The target is a TonB C-terminal domain-containing protein from Myxococcota.

Target sequence: MPSPKIALALGVLLSALASADASRAAAQEDGGFDRSAASSALSSVDLAKCKNPKAARGEGHVLVRFAPSGSASEAVVDKGPMVGTPVAKCIAGQYKKAKVPAFKGQPVQVGKTFHFD

Starting antibody Fv, numbered sequentially along each chain: VH: DVQLQESGPSLVKPSQTLSLTCSVTGDSISKIPWSWIRKFPGNRLEYMGYVFSPDFTQYNPSLKSRISITRDTSKNQYYLDLNSVTTEDTATYYCANKAGDYWGQGTLVTVSA VL: DIVLTQSPATLSVTPGNSVSLSCRASQSVGSMLHWYQQKSHESPRLLIKFASTLNSGIPSRFSGSGSGTDFTLSINSVETEDFGMYFCQQDHGLGVTFGGGTKLEIK

Predicted starting complex, target first:
Amino acid sequence: MPSPKIALALGVLLSALASADASRAAAQEDGGFDRSAASSALSSVDLAKCKNPKAARGEGHVLVRFAPSGSASEAVVDKGPMVGTPVAKCIAGQYKKAKVPAFKGQPVQVGKTFHFD
Amino acid sequence: DVQLQESGPSLVKPSQTLSLTCSVTGDSISKIPWSWIRKFPGNRLEYMGYVFSPDFTQYNPSLKSRISITRDTSKNQYYLDLNSVTTEDTATYYCANKAGDYWGQGTLVTVSA
Amino acid sequence: DIVLTQSPATLSVTPGNSVSLSCRASQSVGSMLHWYQQKSHESPRLLIKFASTLNSGIPSRFSGSGSGTDFTLSINSVETEDFGMYFCQQDHGLGVTFGGGTKLEIK
């Protein structure tokens, strides 16, 4: 009757669950700075406040330093036609508002390419 | 008029640290980012990295374990330290601002026993 | 790394003629592509920034065009002081790389 087949299926299921738990535990220990969340947060930054007719326009790049708390502790526009101009400080100020999930370890520096019209 | 001048040893032994200084005159180094670039025999250029502030640096990933770029605003100088050099680090080393408007004249560093 | 491939490796030209130098990127760099000149025993000199913007003090016979992956430096009516090496550089994103260079020489 079906009892021996049910017992065998139950044994395989327990082994599968143990393997899944070990895989999940390994993933948790490997967790750290979430680069996808950082990319999303930086992509959501609105630069509208920095627009003015005299501002240098075009493609630029910003570096953002995230503290382990997940807050951006520092930002700088390091590339683009706006470097060294007042609008670069405005743009960096907007990126400094970005947040990511808290992580362990040292601060992490991330870059983002942006277009400023 | 902004001027840059590299200084340091012209000969370094393998496994030692290569240390160079860039002296900047005509403007404060605190205002903009500053770079190190090297040219290998055979005219290949390699961007090594830059420093913008004490906590903001960017390094070429191939050099990340061996390179440090620092600055001293009171002396208006910034520095290259390249650890554990080999003969493959023989090159002409340039300092320049990140934007590329101002360059030093370059200094040849030979790594040889 | 983004690889920049410059062609031709060497370009021979008679002064007064015009030339175009090619730089191709292995992936898009947007407009973050710059051109440098380096003559023998001199430091690199920035000619064109952001693909097409002429740097201050550079003669108007130099011009740049392109975006994304294909870029051109043009020199209209080459002068004798223009002979030397030409390098493209990209600084899109975090990385910075140079092309292998084009040597411009007298024909």

All structures and binding outcomes here are computed, not measured.

## Heavy-chain Y50V+F52A

With heavy-chain Y50V+F52A applied, predicted binding is reduced. In the starting design, CDR-H2 Y50 lies against target L63 and D78 and hydrogen-bonds to D78, while F52 covers target V76. The mutant has no reliable pose. Its small side chains probably cannot span that surface, though the two mutations cannot be judged separately. The starting Fv remains the working design.

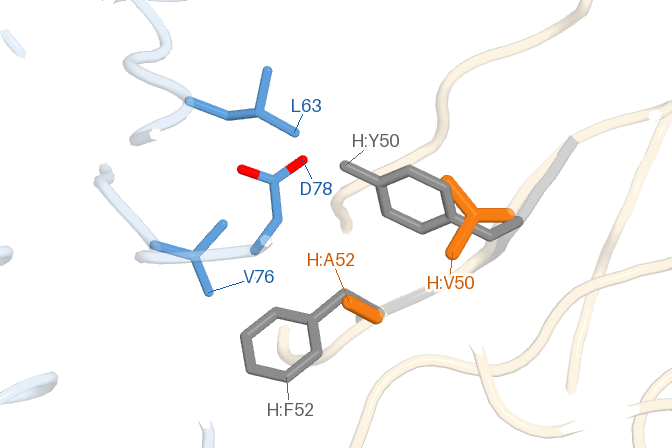
Heavy-chain Y50V+F52A laid onto the earlier pose, with old side chains gray, new ones orange, and target L63, V76 and D78 blue. In every panel, a dashed line is a polar contact in that particular model; only those that persist from model to model count as bonds in the text.

## Heavy-chain K98W + light-chain G30N

Once heavy-chain K98W + light-chain G30N is made, the Fv is expected to grip more loosely than the working design. In CDR-H3, tryptophan trades lysine's like-charge contact with target K79 for packing against D78. In CDR-L1, glycine grazes target E59, whereas asparagine finds no lasting partner. Heavy-chain F56 also loses target V64, and light-chain M32 loses E59, which may outweigh the relief from repulsion. Neither mutation is kept.

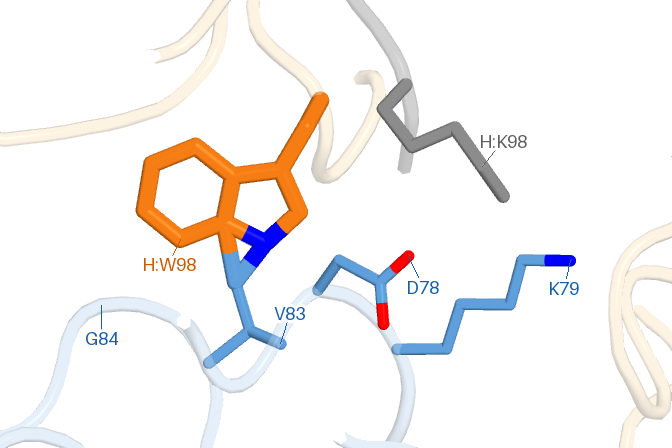
Heavy-chain K98W with target D78, K79, V83 and G84.

## Heavy-chain D55W+F56T

Heavy-chain D55W+F56T, in CDR-H2, weakens modelled binding. D55 rests against target R65 and makes a backbone hydrogen bond with it, while F56 spreads over target L63, V64, R65, E74, A75, V76 and Q109. The mutant cannot be placed with confidence and is dropped. Threonine may be too small for that patch, but tryptophan could share the blame.

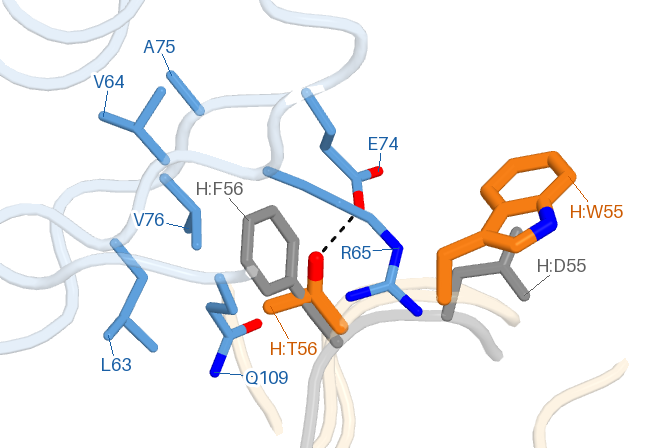
Heavy-chain D55W+F56T with the target patch around L63, R65, E74 and V76.

## Light-chain V29S

If the Fv takes light-chain V29S, its complex is predicted to form about as readily. This CDR-L1 valine only brushes target E59, and serine makes no consistent contact. Light-chain D91 gains a salt bridge to target K79, perhaps offsetting losses that include the hydrogen bonds from light-chain H92 to E59 and heavy-chain T57 to Q109. The working design keeps valine.

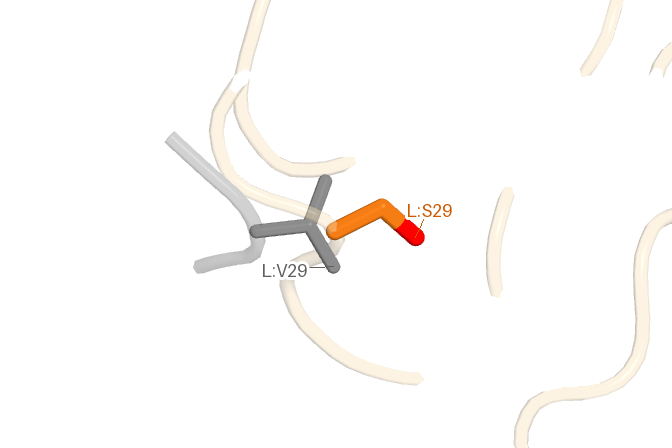
Light-chain V29S, with no target residue near enough to draw.

## Light-chain G95F

For the light-chain G95F mutant, computed binding strength shrinks sharply. This CDR-L3 glycine makes a backbone hydrogen bond with target K79. No dependable pose emerges with phenylalanine, whose ring plausibly crowds the loop or distorts its backbone. Glycine stays.

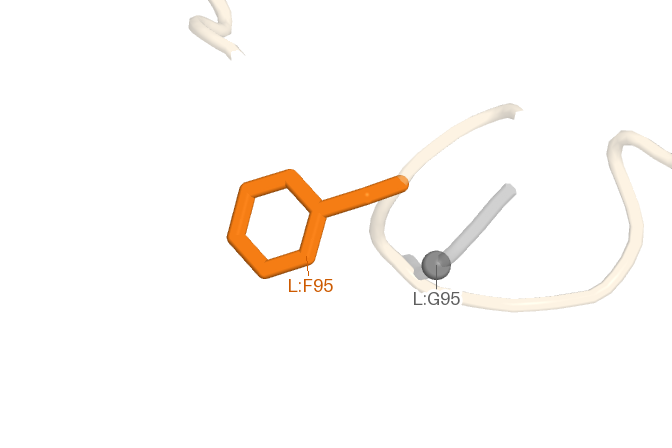
Light-chain G95F, with no target residue within drawing distance.

## Light-chain D91W

Compared with the working design, light-chain D91W shows a large loss of predicted affinity. D91, also in CDR-L3, meets target K79 through packing and a backbone hydrogen bond. Tryptophan adds bulk and removes a negative charge beside that lysine. Either could matter, but the mutant's pose is too uncertain to tell, and aspartate is retained.

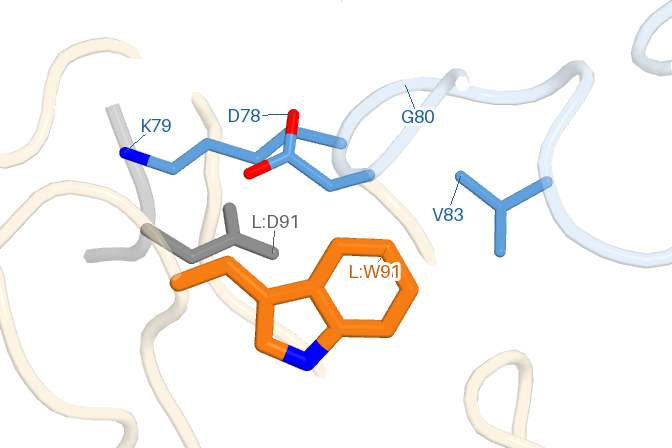
Light-chain D91W with target D78, K79, G80 and V83.

## Heavy-chain F56Y

With heavy-chain F56Y applied, predicted binding is greatly reduced. Tyrosine adds only a hydroxyl to the ring lying across the target's L63 and V76 strands, yet no convincing pose remains. The site may lack room for the extra atom or a partner for its polarity. The mutation is discarded.

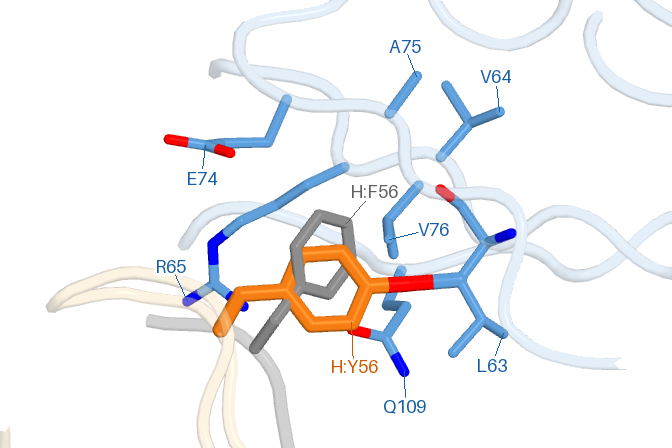
Heavy-chain F56Y with target residues including L63, V64, A75 and V76.

## Heavy-chain F56M

Once heavy-chain F56M is made, the Fv is expected to grip more tightly. Methionine keeps phenylalanine's contacts with target L63, R65, E74, V76 and Q109 but gives up V64 and A75, so contacts alone do not explain the gain. A flexible, nonpolar chain may settle onto the strands more comfortably than a rigid ring. This mutant becomes the working design.

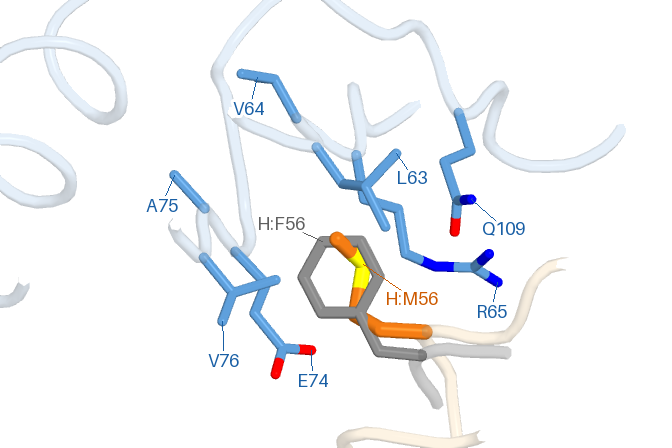
Heavy-chain F56M with target residues including L63, R65, E74, V76 and Q109.

## Heavy-chain M56D

Heavy-chain M56D severely weakens modelled binding, leaving no trustworthy pose. Where methionine covers target L63 and V76, aspartate would bury a charge, with the target's acidic E74 close by. Taken with the tyrosine result, this suggests a site that prefers nonpolar side chains. Methionine stays.

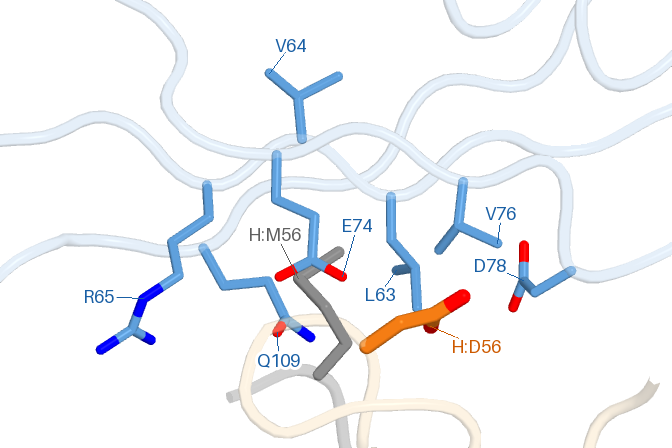
Heavy-chain M56D laid onto the earlier pose, with target residues including L63, E74, V76 and D78.

## Light-chain S31N

If the Fv takes light-chain S31N, its complex is predicted to form less readily. Both residues merely skim target E59 from CDR-L1, so the effect seems indirect. Light-chain H92 swaps its hydrogen bond to target E59 for a backbone one with K79. Heavy-chain Q58 and K98 lose contacts with target Q109 and K79 respectively, although heavy-chain I32 gains G84. Serine is retained.

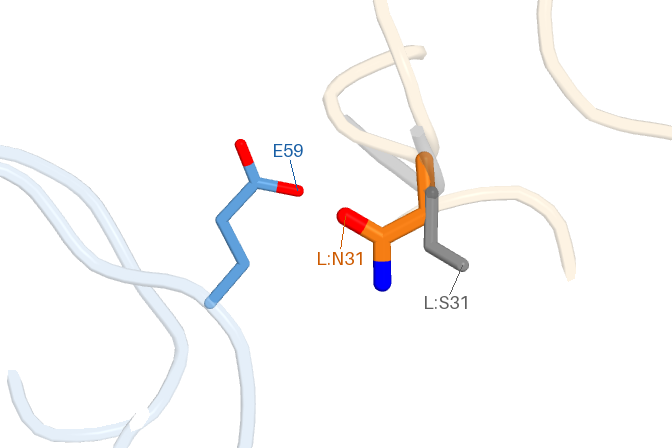
Light-chain S31N with target E59.

## Light-chain H92R

For the light-chain H92R mutant, computed binding strength grows. The CDR-L3 histidine hydrogen-bonds to target E59; arginine makes a salt bridge there and adds a backbone hydrogen bond with K79. Its reach and full positive charge probably suit the glutamate better.

Elsewhere, heavy-chain I32 and P33 pick up target G84 and V76, and heavy-chain K98 exchanges packing against K79 for a hydrogen bond to the D78 backbone. Hydrogen bonds from heavy-chain Q58 and light-chain D91 are lost. H92R joins F56M in the working design.

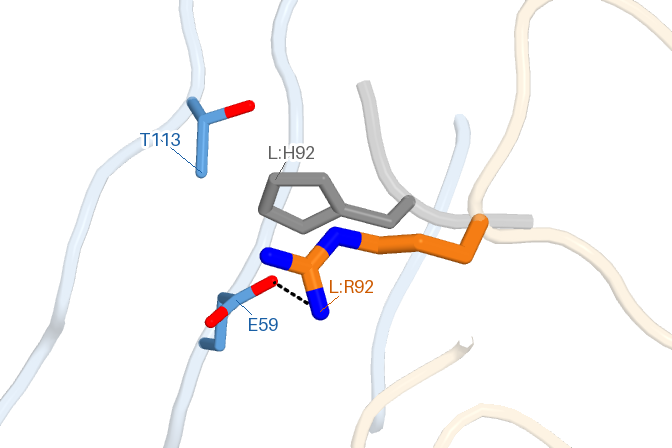
Light-chain H92R with target E59 and T113.

## Heavy-chain S53E

Relative to the working design, heavy-chain S53E shows a steep loss of predicted affinity. This CDR-H2 serine hydrogen-bonds to target E74. The mutant has no reliable pose, but glutamate would replace a small donor with a longer acid facing another acid, making repulsion a likely cause. It is not carried forward.

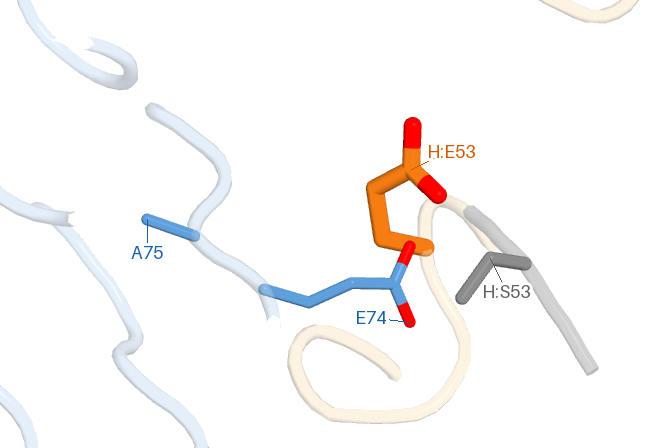
Heavy-chain S53E laid onto the earlier pose, with target E74 and A75.

## Light-chain F50L

With light-chain F50L applied, predicted binding is reduced. Both CDR-L2 side chains lie against the target loop at G80 and P81, and light-chain D91 even regains its backbone hydrogen bond with K79. The contacts offer no clear explanation, though a flat ring may cover glycine and proline better than branched leucine does. Phenylalanine stays.

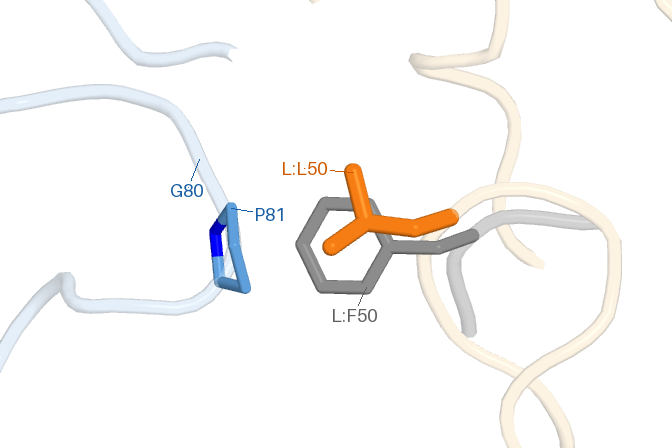
Light-chain F50L with target G80 and P81.

## Light-chain G93Y

Once light-chain G93Y is made, the Fv is expected to hold the target more loosely. Tyrosine preserves this CDR-L3 position's backbone hydrogen bond with target K79, but its ring finds no partner. Light-chain D91 trades packing against K79 for a backbone hydrogen bond, and heavy-chain K98 loses target V83, suggesting that the bulk shifts the fit. Glycine is kept.

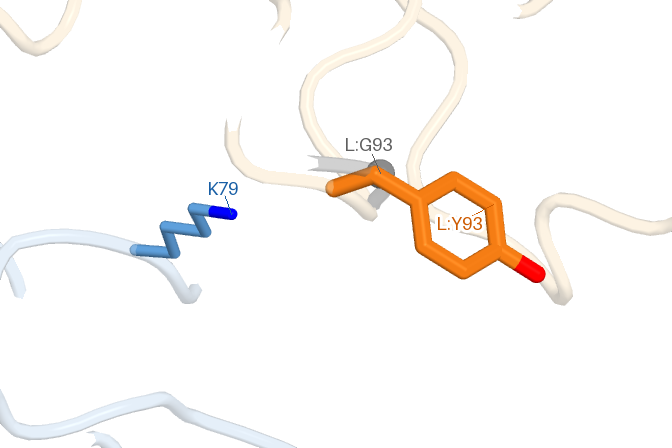
Light-chain G93Y with target K79, the old binder laid onto the new pose.

## Heavy-chain I32S+D55R

Heavy-chain I32S+D55R strengthens modelled binding. In CDR-H1, serine only grazes target G84, which isoleucine packs against. In CDR-H2, arginine keeps aspartate's packing and backbone hydrogen bond with target R65. It removes a like-charge pairing with target E74, but replaces the R65 salt bridge with another like-charge pairing, so charge gives no simple answer.

Heavy-chain P33 gains target V83 and heavy-chain M56 gains A75, so better seating may be responsible. Neither mutation can be credited alone, and both are kept.

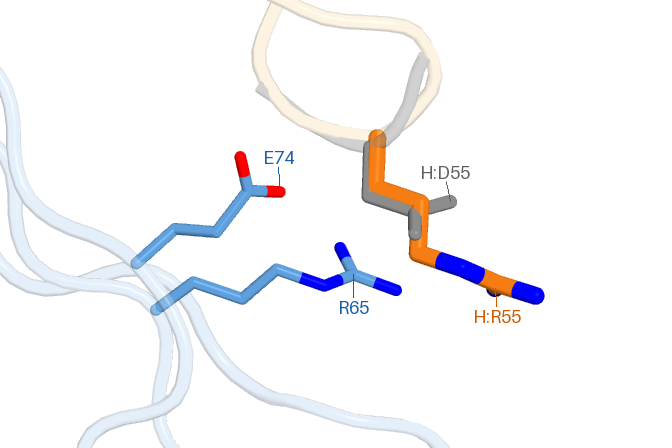
Heavy-chain D55R with target R65 and E74.

## What the predictions favor

The best design carries heavy-chain I32S+D55R+F56M and light-chain H92R. It is predicted to bind far better than the starting Fv, with a confidently modelled interface.

Final sequence: VH: DVQLQESGPSLVKPSQTLSLTCSVTGDSISKSPWSWIRKFPGNRLEYMGYVFSPRMTQYNPSLKSRISITRDTSKNQYYLDLNSVTTEDTATYYCANKAGDYWGQGTLVTVSA VL: DIVLTQSPATLSVTPGNSVSLSCRASQSVGSMLHWYQQKSHESPRLLIKFASTLNSGIPSRFSGSGSGTDFTLSINSVETEDFGMYFCQQDRGLGVTFGGGTKLEIK

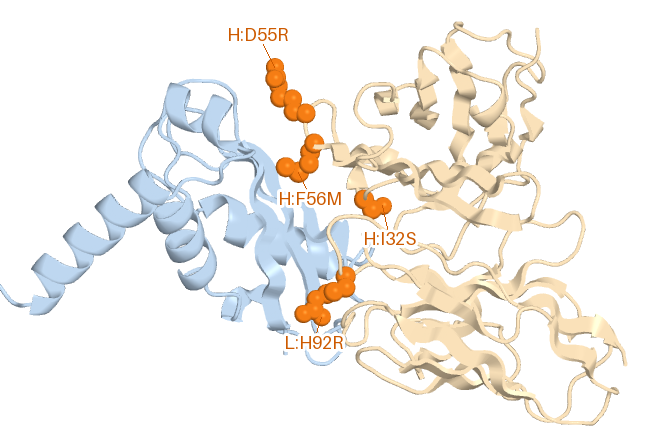
The whole final complex, with the target pale blue, the binder pale orange and side chains that differ from the start as orange spheres.

On the target's strands, the predictions favor a nonpolar side chain at heavy-chain 56, over L63 and V76. Methionine does better than phenylalanine, while tyrosine and aspartate do far worse. They also favor keeping the heavy-chain aromatic pair Y50 and F52 against target D78 and V76, and a small hydrogen-bond donor, rather than an acid, at heavy-chain 53 facing E74. Heavy-chain S32 and R55 are supported only as a pair.

On the light chain, they favor arginine at 92 to pair with target E59, and phenylalanine over leucine at 50 against G80 and P81. Around target K79, which CDR-L3 holds largely through backbone hydrogen bonds, they favor keeping light-chain D91, G93 and G95 and avoiding bulky aromatics at all three positions.